Tyr114 sits in a helix at the very end of the target, a MazF family toxin from Companilactobacillus, and offers a broad aromatic ring to any partner. Nearby, the target's strand from Lys80 to Ser85 presents an edge for backbone pairing.

The target sequence is: MNRKTTKSDDILVLYVSFVDSNGGKKRPVLVVETTDDAFTFFSLTTQYDKKSDKIKKQYYKIKKWKKAGLLKQTYVDIGKIREISFKSKIDFYKIGELTIDDITGLSEFIEKFYQ

The starting design, a 94-residue minibinder, is: EEEEVSEAEIDRLIRAIRRLLRAARRGSYSASRILRTLLRVLRVRRRGQGDEDDAIVTIDFSGAGGNIEELLRRLLAYLRRLRRRVRRRRRRRQ

Predicted complex (target, then binder):
């Protein structure tokens, strides 16, 4: 994916070879903000049911995941905010973007979470 | 060329977070201001690491359950550690 085309609300897959609790090398993420040299993101997960009640409170349920390019019900983990430099060696590619319904819904969820 | 995080920038962010912490105790702040502060901390953290091999920088407040006061205290602790690191780098250049 071209770094010049990455924008807020894009859904990307990061190709990460680092050790991780999820075990896979490919991780879906939701772009929050881009700058000239980096972007910030939330992690996406399908693993909701087995999480503790505390962790579930930070998970936003995506309403229109099919239209966003996702293959199954997916959640946004707003309890971790991350940043990656465009100069990093980590490859990534776009698979979709949030619908307007979910852009609004996520914003409202974040407002409630930080009350 | 001038890619290093200045001590003055860190100090300004520490003061901004202290103000947010007081506002949090009064219940008078917005999620957008908190999120923007998090983004500023991430940028400062990335610049403060220099050429570190860490490709992804994370702020993790899982389990805090939306406790903004706790989140802000964690940010202060991080920034104070970064300030100490910047001060050590400055001394080595004398």
């Amino acid at each position: 994916m071209n770094r010049k085309t990455t924008k807020s609300d894009d859904i990307l897959v990061l190709y990460v070879s680092f050790v991780d609790s999820n075990g896979g090398k490919k991780r879906p993420v939701l772009v929050v903000e881009t700058t000239d040299d980096a972007f910030t993101f939330f992690s996406l997960t399908t693993q909701y049911d087995k999480k503790s009640d505390k962790i579930k409170k930070q998970y936003y349920k995506i309403k229109k995941w099919k239209k966003a390019g996702l293959l199954k019900q997916t959640y946004v983990d707003i309890g971790k905010i991350r940043e990656i430099s465009f100069k990093s060696k980590i490859d990534f590619y776009k698979i979709g973007e949030l619908t307007i319904d979910d852009i609004t819904g996520l914003s409202e969820f974040i407002e409630k979470f930080y009350q | 060329e001038e890619e290093e995080v200045s001590e003055a920038e860190i100090d300004r962010l520490i003061r901004a977070i202290r103000r947010l912490l007081r506002a949090a105790r009064r219940g008078s702040y917005s999620a957008s201001r908190i999120l923007r502060t998090l983004l500023r901390v991430l940028r400062v953290r990335r610049r403060g690491q220099g050429d570190e091999d860490d490709a992804i920088v994370t702020i993790d407040f899982s389990g805090a359950g939306g406790n903004i006061e706790e989140l802000l205290r964690r940010l202060l602790a991080y920034l104070r550690r970064l300030r100490r690191r910047v001060r050590r780098r400055r001394r080595r250049r004398q």

This binder lays its second helix across the site and pairs a short strand with the target's. Nothing here is measured in a lab: the structures are predicted, and each effect is judged from the computed interface. Every variant alters the best binder so far, called the incumbent.

## Proline at 57

Val57, in the binder's strand, hydrogen bonds backbone to backbone with the target's Glu83. What does V57P do?

The variant is expected to be a far weaker binder, and no reliable complex emerges. Valine's branched side chain suits a strand, whereas proline constrains the backbone and lacks an amide hydrogen, so the pairing probably suffers.

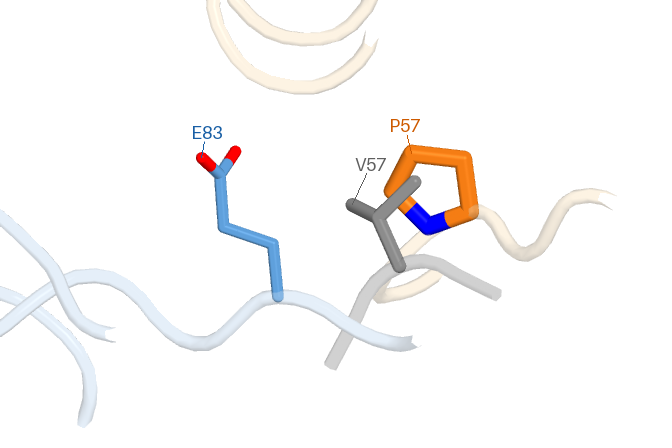
V57P beside the target's Glu83, with the old side chain in gray, the new one in orange and the target in blue. These views use one predicted model apiece and draw its polar contacts as dashes; only those that persist from model to model count as bonds in the text.

## Threonine at 35

Leu35, in the binder's second helix, only grazes the target's Ile81. Does L35T matter?

It is predicted to be strongly deleterious, leaving the binder without a dependable placement. So light a contact hardly explains this. Leucine may support the binder's own fold, which a smaller, polar residue less suited to helices could unsettle.

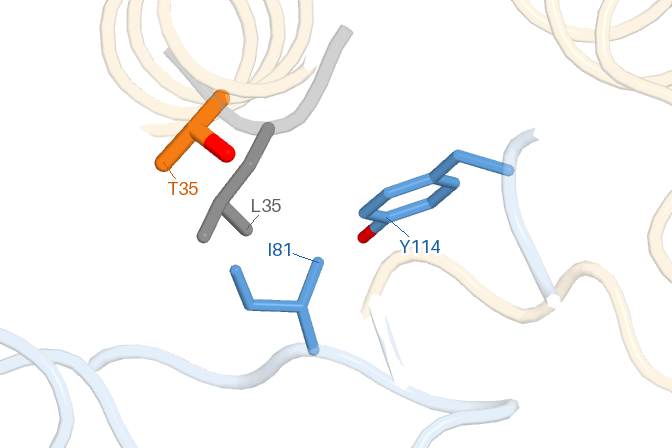
L35T with the target's Ile81 and Tyr114.

## Leucine at 31

Ala31, in the same binder helix, nestles against the target's Ile110, Glu111 and Tyr114. How does the larger side chain of A31L fare?

It underperforms badly in silico, and the docking becomes uncertain. The likely reason is that the two helices approach closely enough to leave room for little beyond a methyl group.

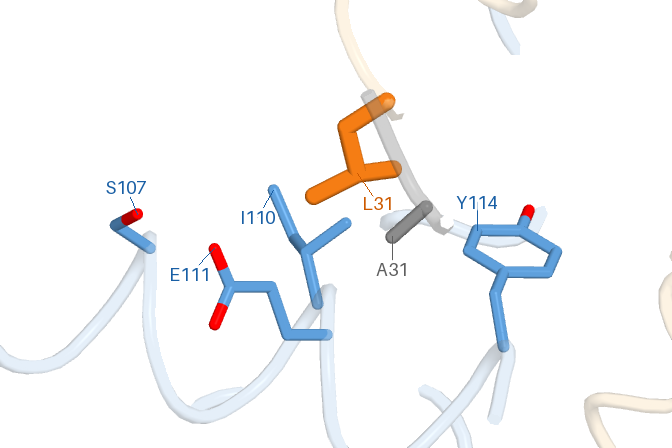
A31L among the target's Ser107, Ile110, Glu111 and Tyr114.

## Glutamate at 63

Gly63 lies in the loop after the binder's strand and just brushes the target's Lys54. What follows from G63E?

This variant is expected to be a stronger binder and becomes the incumbent. Glu63 itself holds no steady contact. The binder's Arg46 now reaches the target's Ser85, while its Phe61, Ser62 and Ile68 lose contacts with the target's Ile78, Gln58 and Tyr114, respectively. These shifts offer no clear explanation, though replacing a flexible glycine may steady the loop.

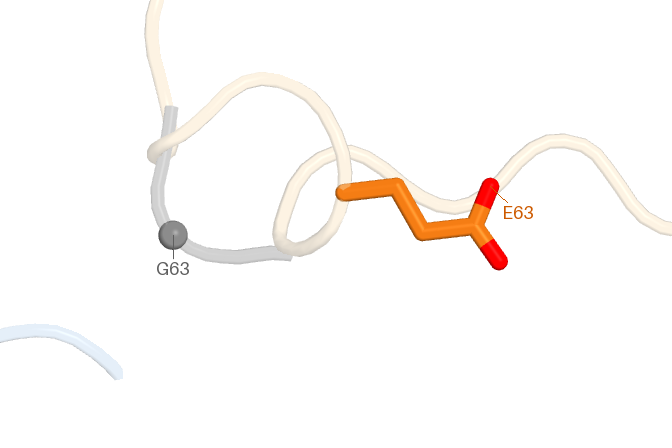
G63E, with the old binder laid onto the new pose and no target residue close enough to draw.

## Tyrosine at 46

Arg46, in the binder's second helix, forms salt bridges with the target's Asp37 and Glu83 and rests against Ala38 and Ser85. What happens with R46Y?

The prediction is severely deleterious, with no trustworthy pose. Tyrosine has neither arginine's positive charge nor its flexibility, so it presumably fits this acidic patch poorly.

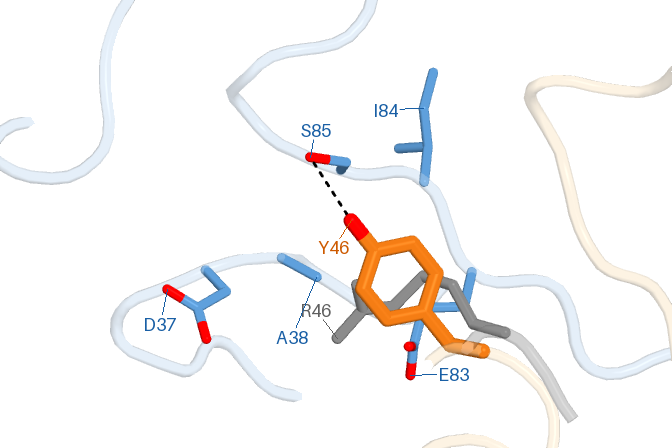
R46Y with the target's Asp37, Ala38, Glu83, Ile84 and Ser85.

## Tryptophan at 35

In the incumbent, Leu35 lightly touches the target's Ile81 and Tyr114. What does L35W bring?

Binding is expected to be much weaker. The indole does pack against the target's Val32, Phe42, Ile81 and Tyr114, but the binder's Leu39 loses the target's Glu33, and its Arg46 loses the salt bridge to Asp37. The ring may wedge the helix out of position. Together with threonine, this suggests that the spot needs a hydrophobic residue of about leucine's size.

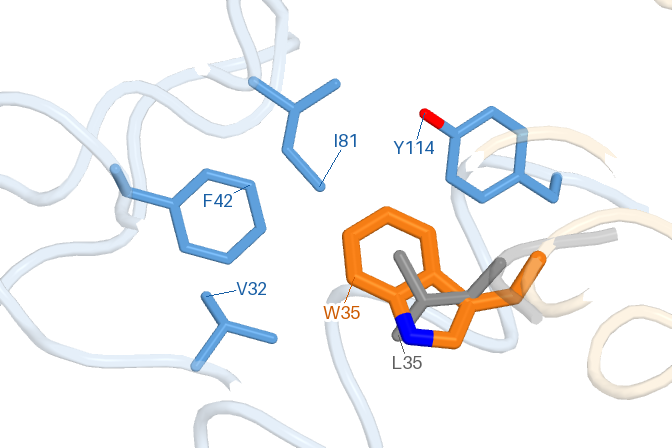
L35W among the target's Val32, Phe42, Ile81 and Tyr114.

## Methionine at 45, threonine at 61

The binder's helical Arg45 has no lasting target contact. Its Phe61, just past the strand, packs against the target's Gly79, Phe113 and Tyr114 and shares a backbone hydrogen bond with Gly79. How does R45M/F61T compare?

The pair outperforms the incumbent in silico and replaces it. Met45 makes no steady contact either. Thr61 gives up the aromatic packing, keeps the backbone bond and adds a hydrogen bond to the backbone of Gly79. Elsewhere, the binder's Val57 settles against the target's Glu83, and Arg46 loses its bridge to Asp37. Threonine may secure the end of the strand pairing, but neither substitution is tested alone, so neither can claim the gain.

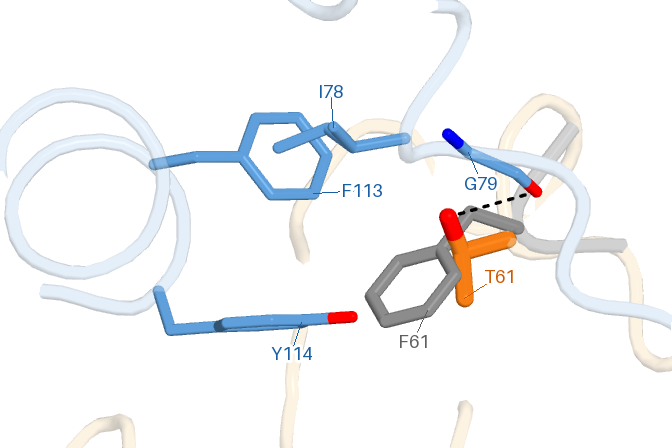
F61T with the target's Ile78, Gly79, Phe113 and Tyr114.

## Alanine at 60

Asp60, on the binder's strand, lies against the target's Lys80. What is the effect of D60A?

The variant falls far behind the incumbent in silico. Ala60 only skims the target's Gly79 and Lys80, and although some contacts appear elsewhere, the binder's Ile56 and Val57 lose their packing on the target's Val16 and Glu83. A negative charge beside the lysine plausibly helps seat the strand, even without a defined salt bridge.

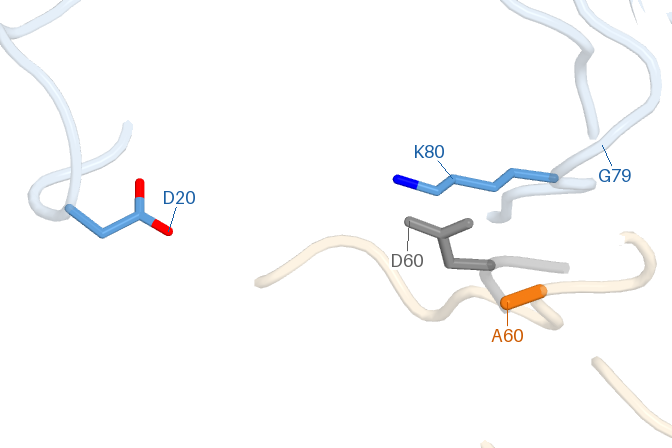
D60A near the target's Asp20, Gly79 and Lys80.

## Asparagine at 54

Asp54, in the loop before the binder's strand, makes glancing contact with the target's Ile84, Ser88 and Ile90. Does D54N change anything?

It is predicted to be neutral, and the incumbent stays. Asn54 retains only a faint touch on Ser88. This peripheral aspartate's charge apparently contributes little.

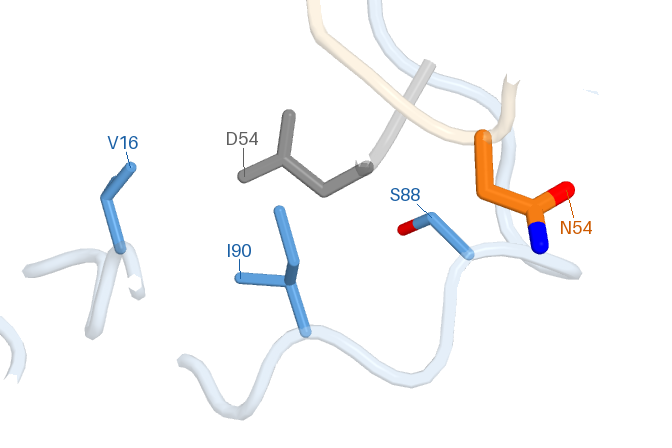
D54N near the target's Val16, Ser88 and Ile90.

## Proline at 43, phenylalanine at 56

The binder's helical Arg43 leans on the target's Thr35. Its Ile56, just before the strand, sits among the target's Val16, Phe18, Phe41, Arg82, Ile84 and Ile90. Where does R43P/I56F land?

It performs about as well as the incumbent in silico and is not kept. Pro43 meets the target's Glu83, Phe56 packs only against Arg82 and Ile84, and the binder's Glu63 gains a salt bridge to the target's Lys54. Both positions seem tolerant, although opposing effects could be cancelling.

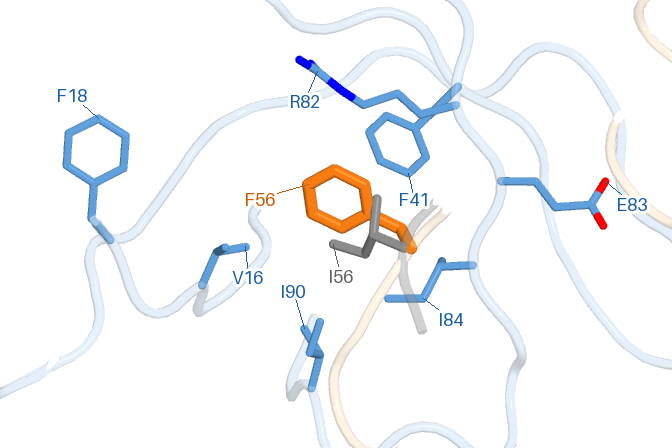
I56F with the target's Val16, Phe18, Phe41, Arg82, Ile84 and Ile90.

## Phenylalanine at 56, lysine at 57

The binder's Ile56 occupies that same largely hydrophobic patch, while Val57 both pairs with and packs against the target's Glu83. What about I56F/V57K?

A much weaker binder is expected, and no convincing complex forms. Since Phe56 is tolerated alongside Pro43, suspicion falls on the lysine, though it is not isolated. Despite the nearby glutamate, position 57 may need a compact, strand-favoring residue, which would also fit the result with proline.

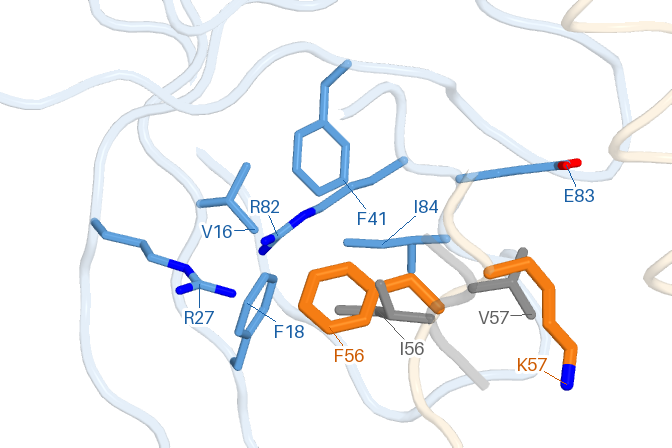
I56F/V57K with the target's Val16, Phe18, Phe41, Arg82, Glu83 and Ile84.

## Tryptophan at 56

With I56W, the largest side chain takes isoleucine's place against the target's Val16, Phe18, Phe41 and their neighbors. How does the site respond?

The predicted effect is neutral, so Ile56 remains. Trp56 keeps most of the packing, trading the target's Phe18 for Leu14. The patch appears roomy enough for varied hydrophobic shapes without rewarding extra bulk.

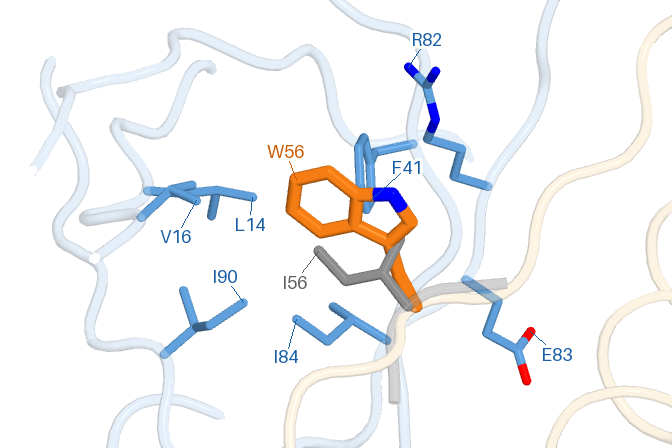
I56W among the target's Leu14, Val16, Phe41, Arg82, Ile84 and Ile90.

## Aspartate at 31

The binder's Ala31 still fits against the target's Ile110, Glu111 and Tyr114. What does the charge of A31D do here?

The substitution is predicted to be highly deleterious. Asp31 keeps no steady target contact, and new packing by the binder's Leu38 and Leu39 does not compensate. Like leucine, aspartate is probably too large, and it also brings a negative charge toward the target's Glu111.

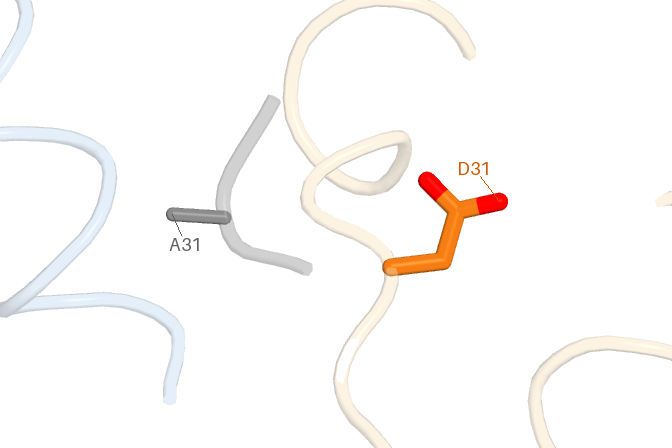
A31D, with the old binder laid onto the new pose and no target residue within drawing range.

## Alanine at 42

Leu42 reaches from the binder's helix onto the target's Ile81, Arg82 and Glu83. What comes of L42A?

The variant underperforms in silico, plainly though not drastically. Ala42 scarcely reaches Ile81 and Glu83. The binder's Leu35, Leu38 and Leu39 pick up contacts, while its Ile56 and Val57 lose some. Leucine likely fills the space between the helix and the paired strands, which a methyl group cannot do.

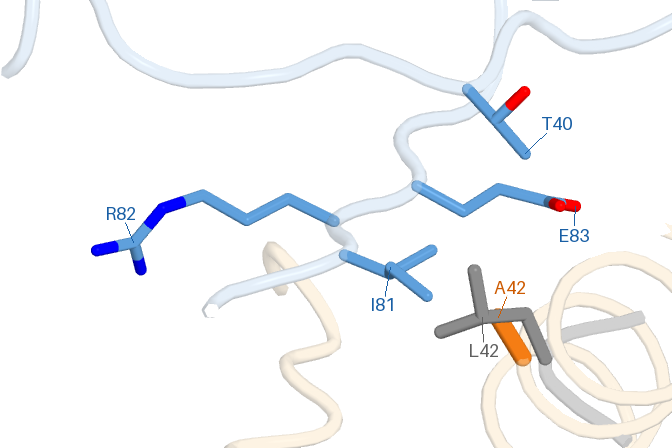
L42A with the target's Thr40, Ile81, Arg82 and Glu83.

## Alanine at 1, valine at 63

The binder's Glu1 and Glu63 make marginal contact with the target's Lys87 and Lys54, respectively. How does E1A/E63V turn out?

Predicted binding is essentially unchanged, and both glutamates stay. Neither new residue contacts the target steadily. The earlier gain at position 63 may therefore owe more to losing glycine than to adding a charge.

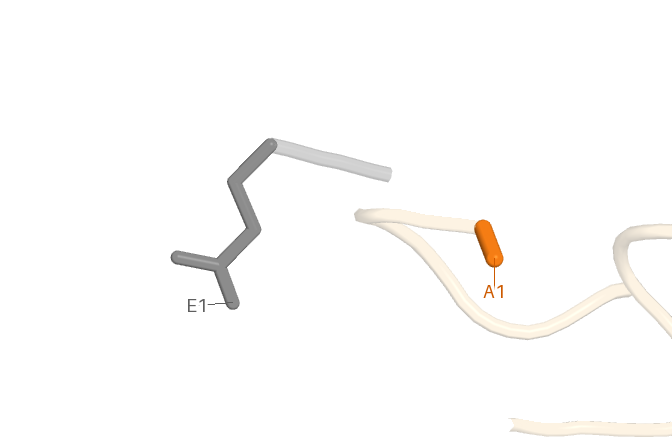
E1A, with the old binder laid onto the new pose and no target residue near enough to show.

## Proline at 53

Asp53, in the loop leading to the binder's strand, has no stable contact with the target. What does D53P do?

It is predicted to be beneficial and becomes the incumbent. Pro53 also stays clear of the target, so contacts do not explain the gain. Proline may stiffen the approach to the strand.

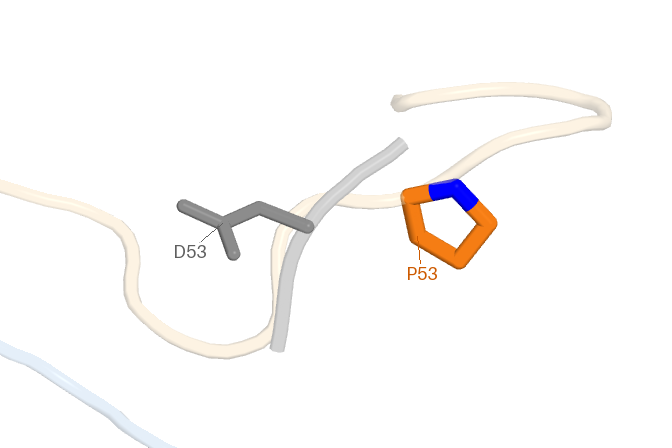
D53P, with the old binder laid onto the new pose and no target residue close enough to draw.

## What the target asks of a binder

The best design carries R45M/D53P/F61T/G63E. It is expected to be a far stronger binder than the starting design, and its interface is modelled with confidence.

Its sequence is: EEEEVSEAEIDRLIRAIRRLLRAARRGSYSASRILRTLLRVLRVMRRGQGDEPDAIVTIDTSEAGGNIEELLRRLLAYLRRLRRRVRRRRRRRQ

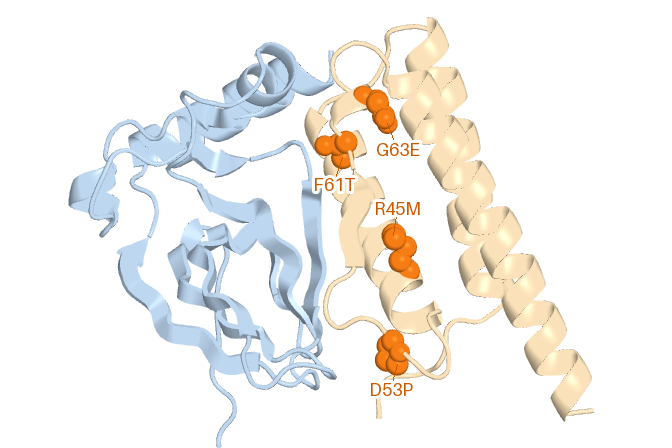
The whole final complex, with the target in pale blue, the binder in pale orange and the side chains that differ from the start as orange spheres.

The predictions favor a binder whose residues 57 to 62 pair with the target's backbone from Glu83 to Gly79. That stretch does best with valine at 57 and aspartate at 60, facing the target's Lys80, while threonine at 61 can hydrogen bond to the target's backbone. Position 56 accepts hydrophobic side chains of several sizes.

On the binder's helix, they favor a tiny alanine at 31 against the target's Tyr114, medium-sized leucines at 35 and 42, and arginine at 46 beside the target's Glu83. In the flanking loops, proline at 53 and a residue other than glycine at 63 fare well, perhaps by limiting flexibility.

They disfavor bulk or negative charge at 31, threonine or tryptophan at 35, trimming 42 or 60 to alanine, tyrosine at 46, and proline or probably lysine at 57.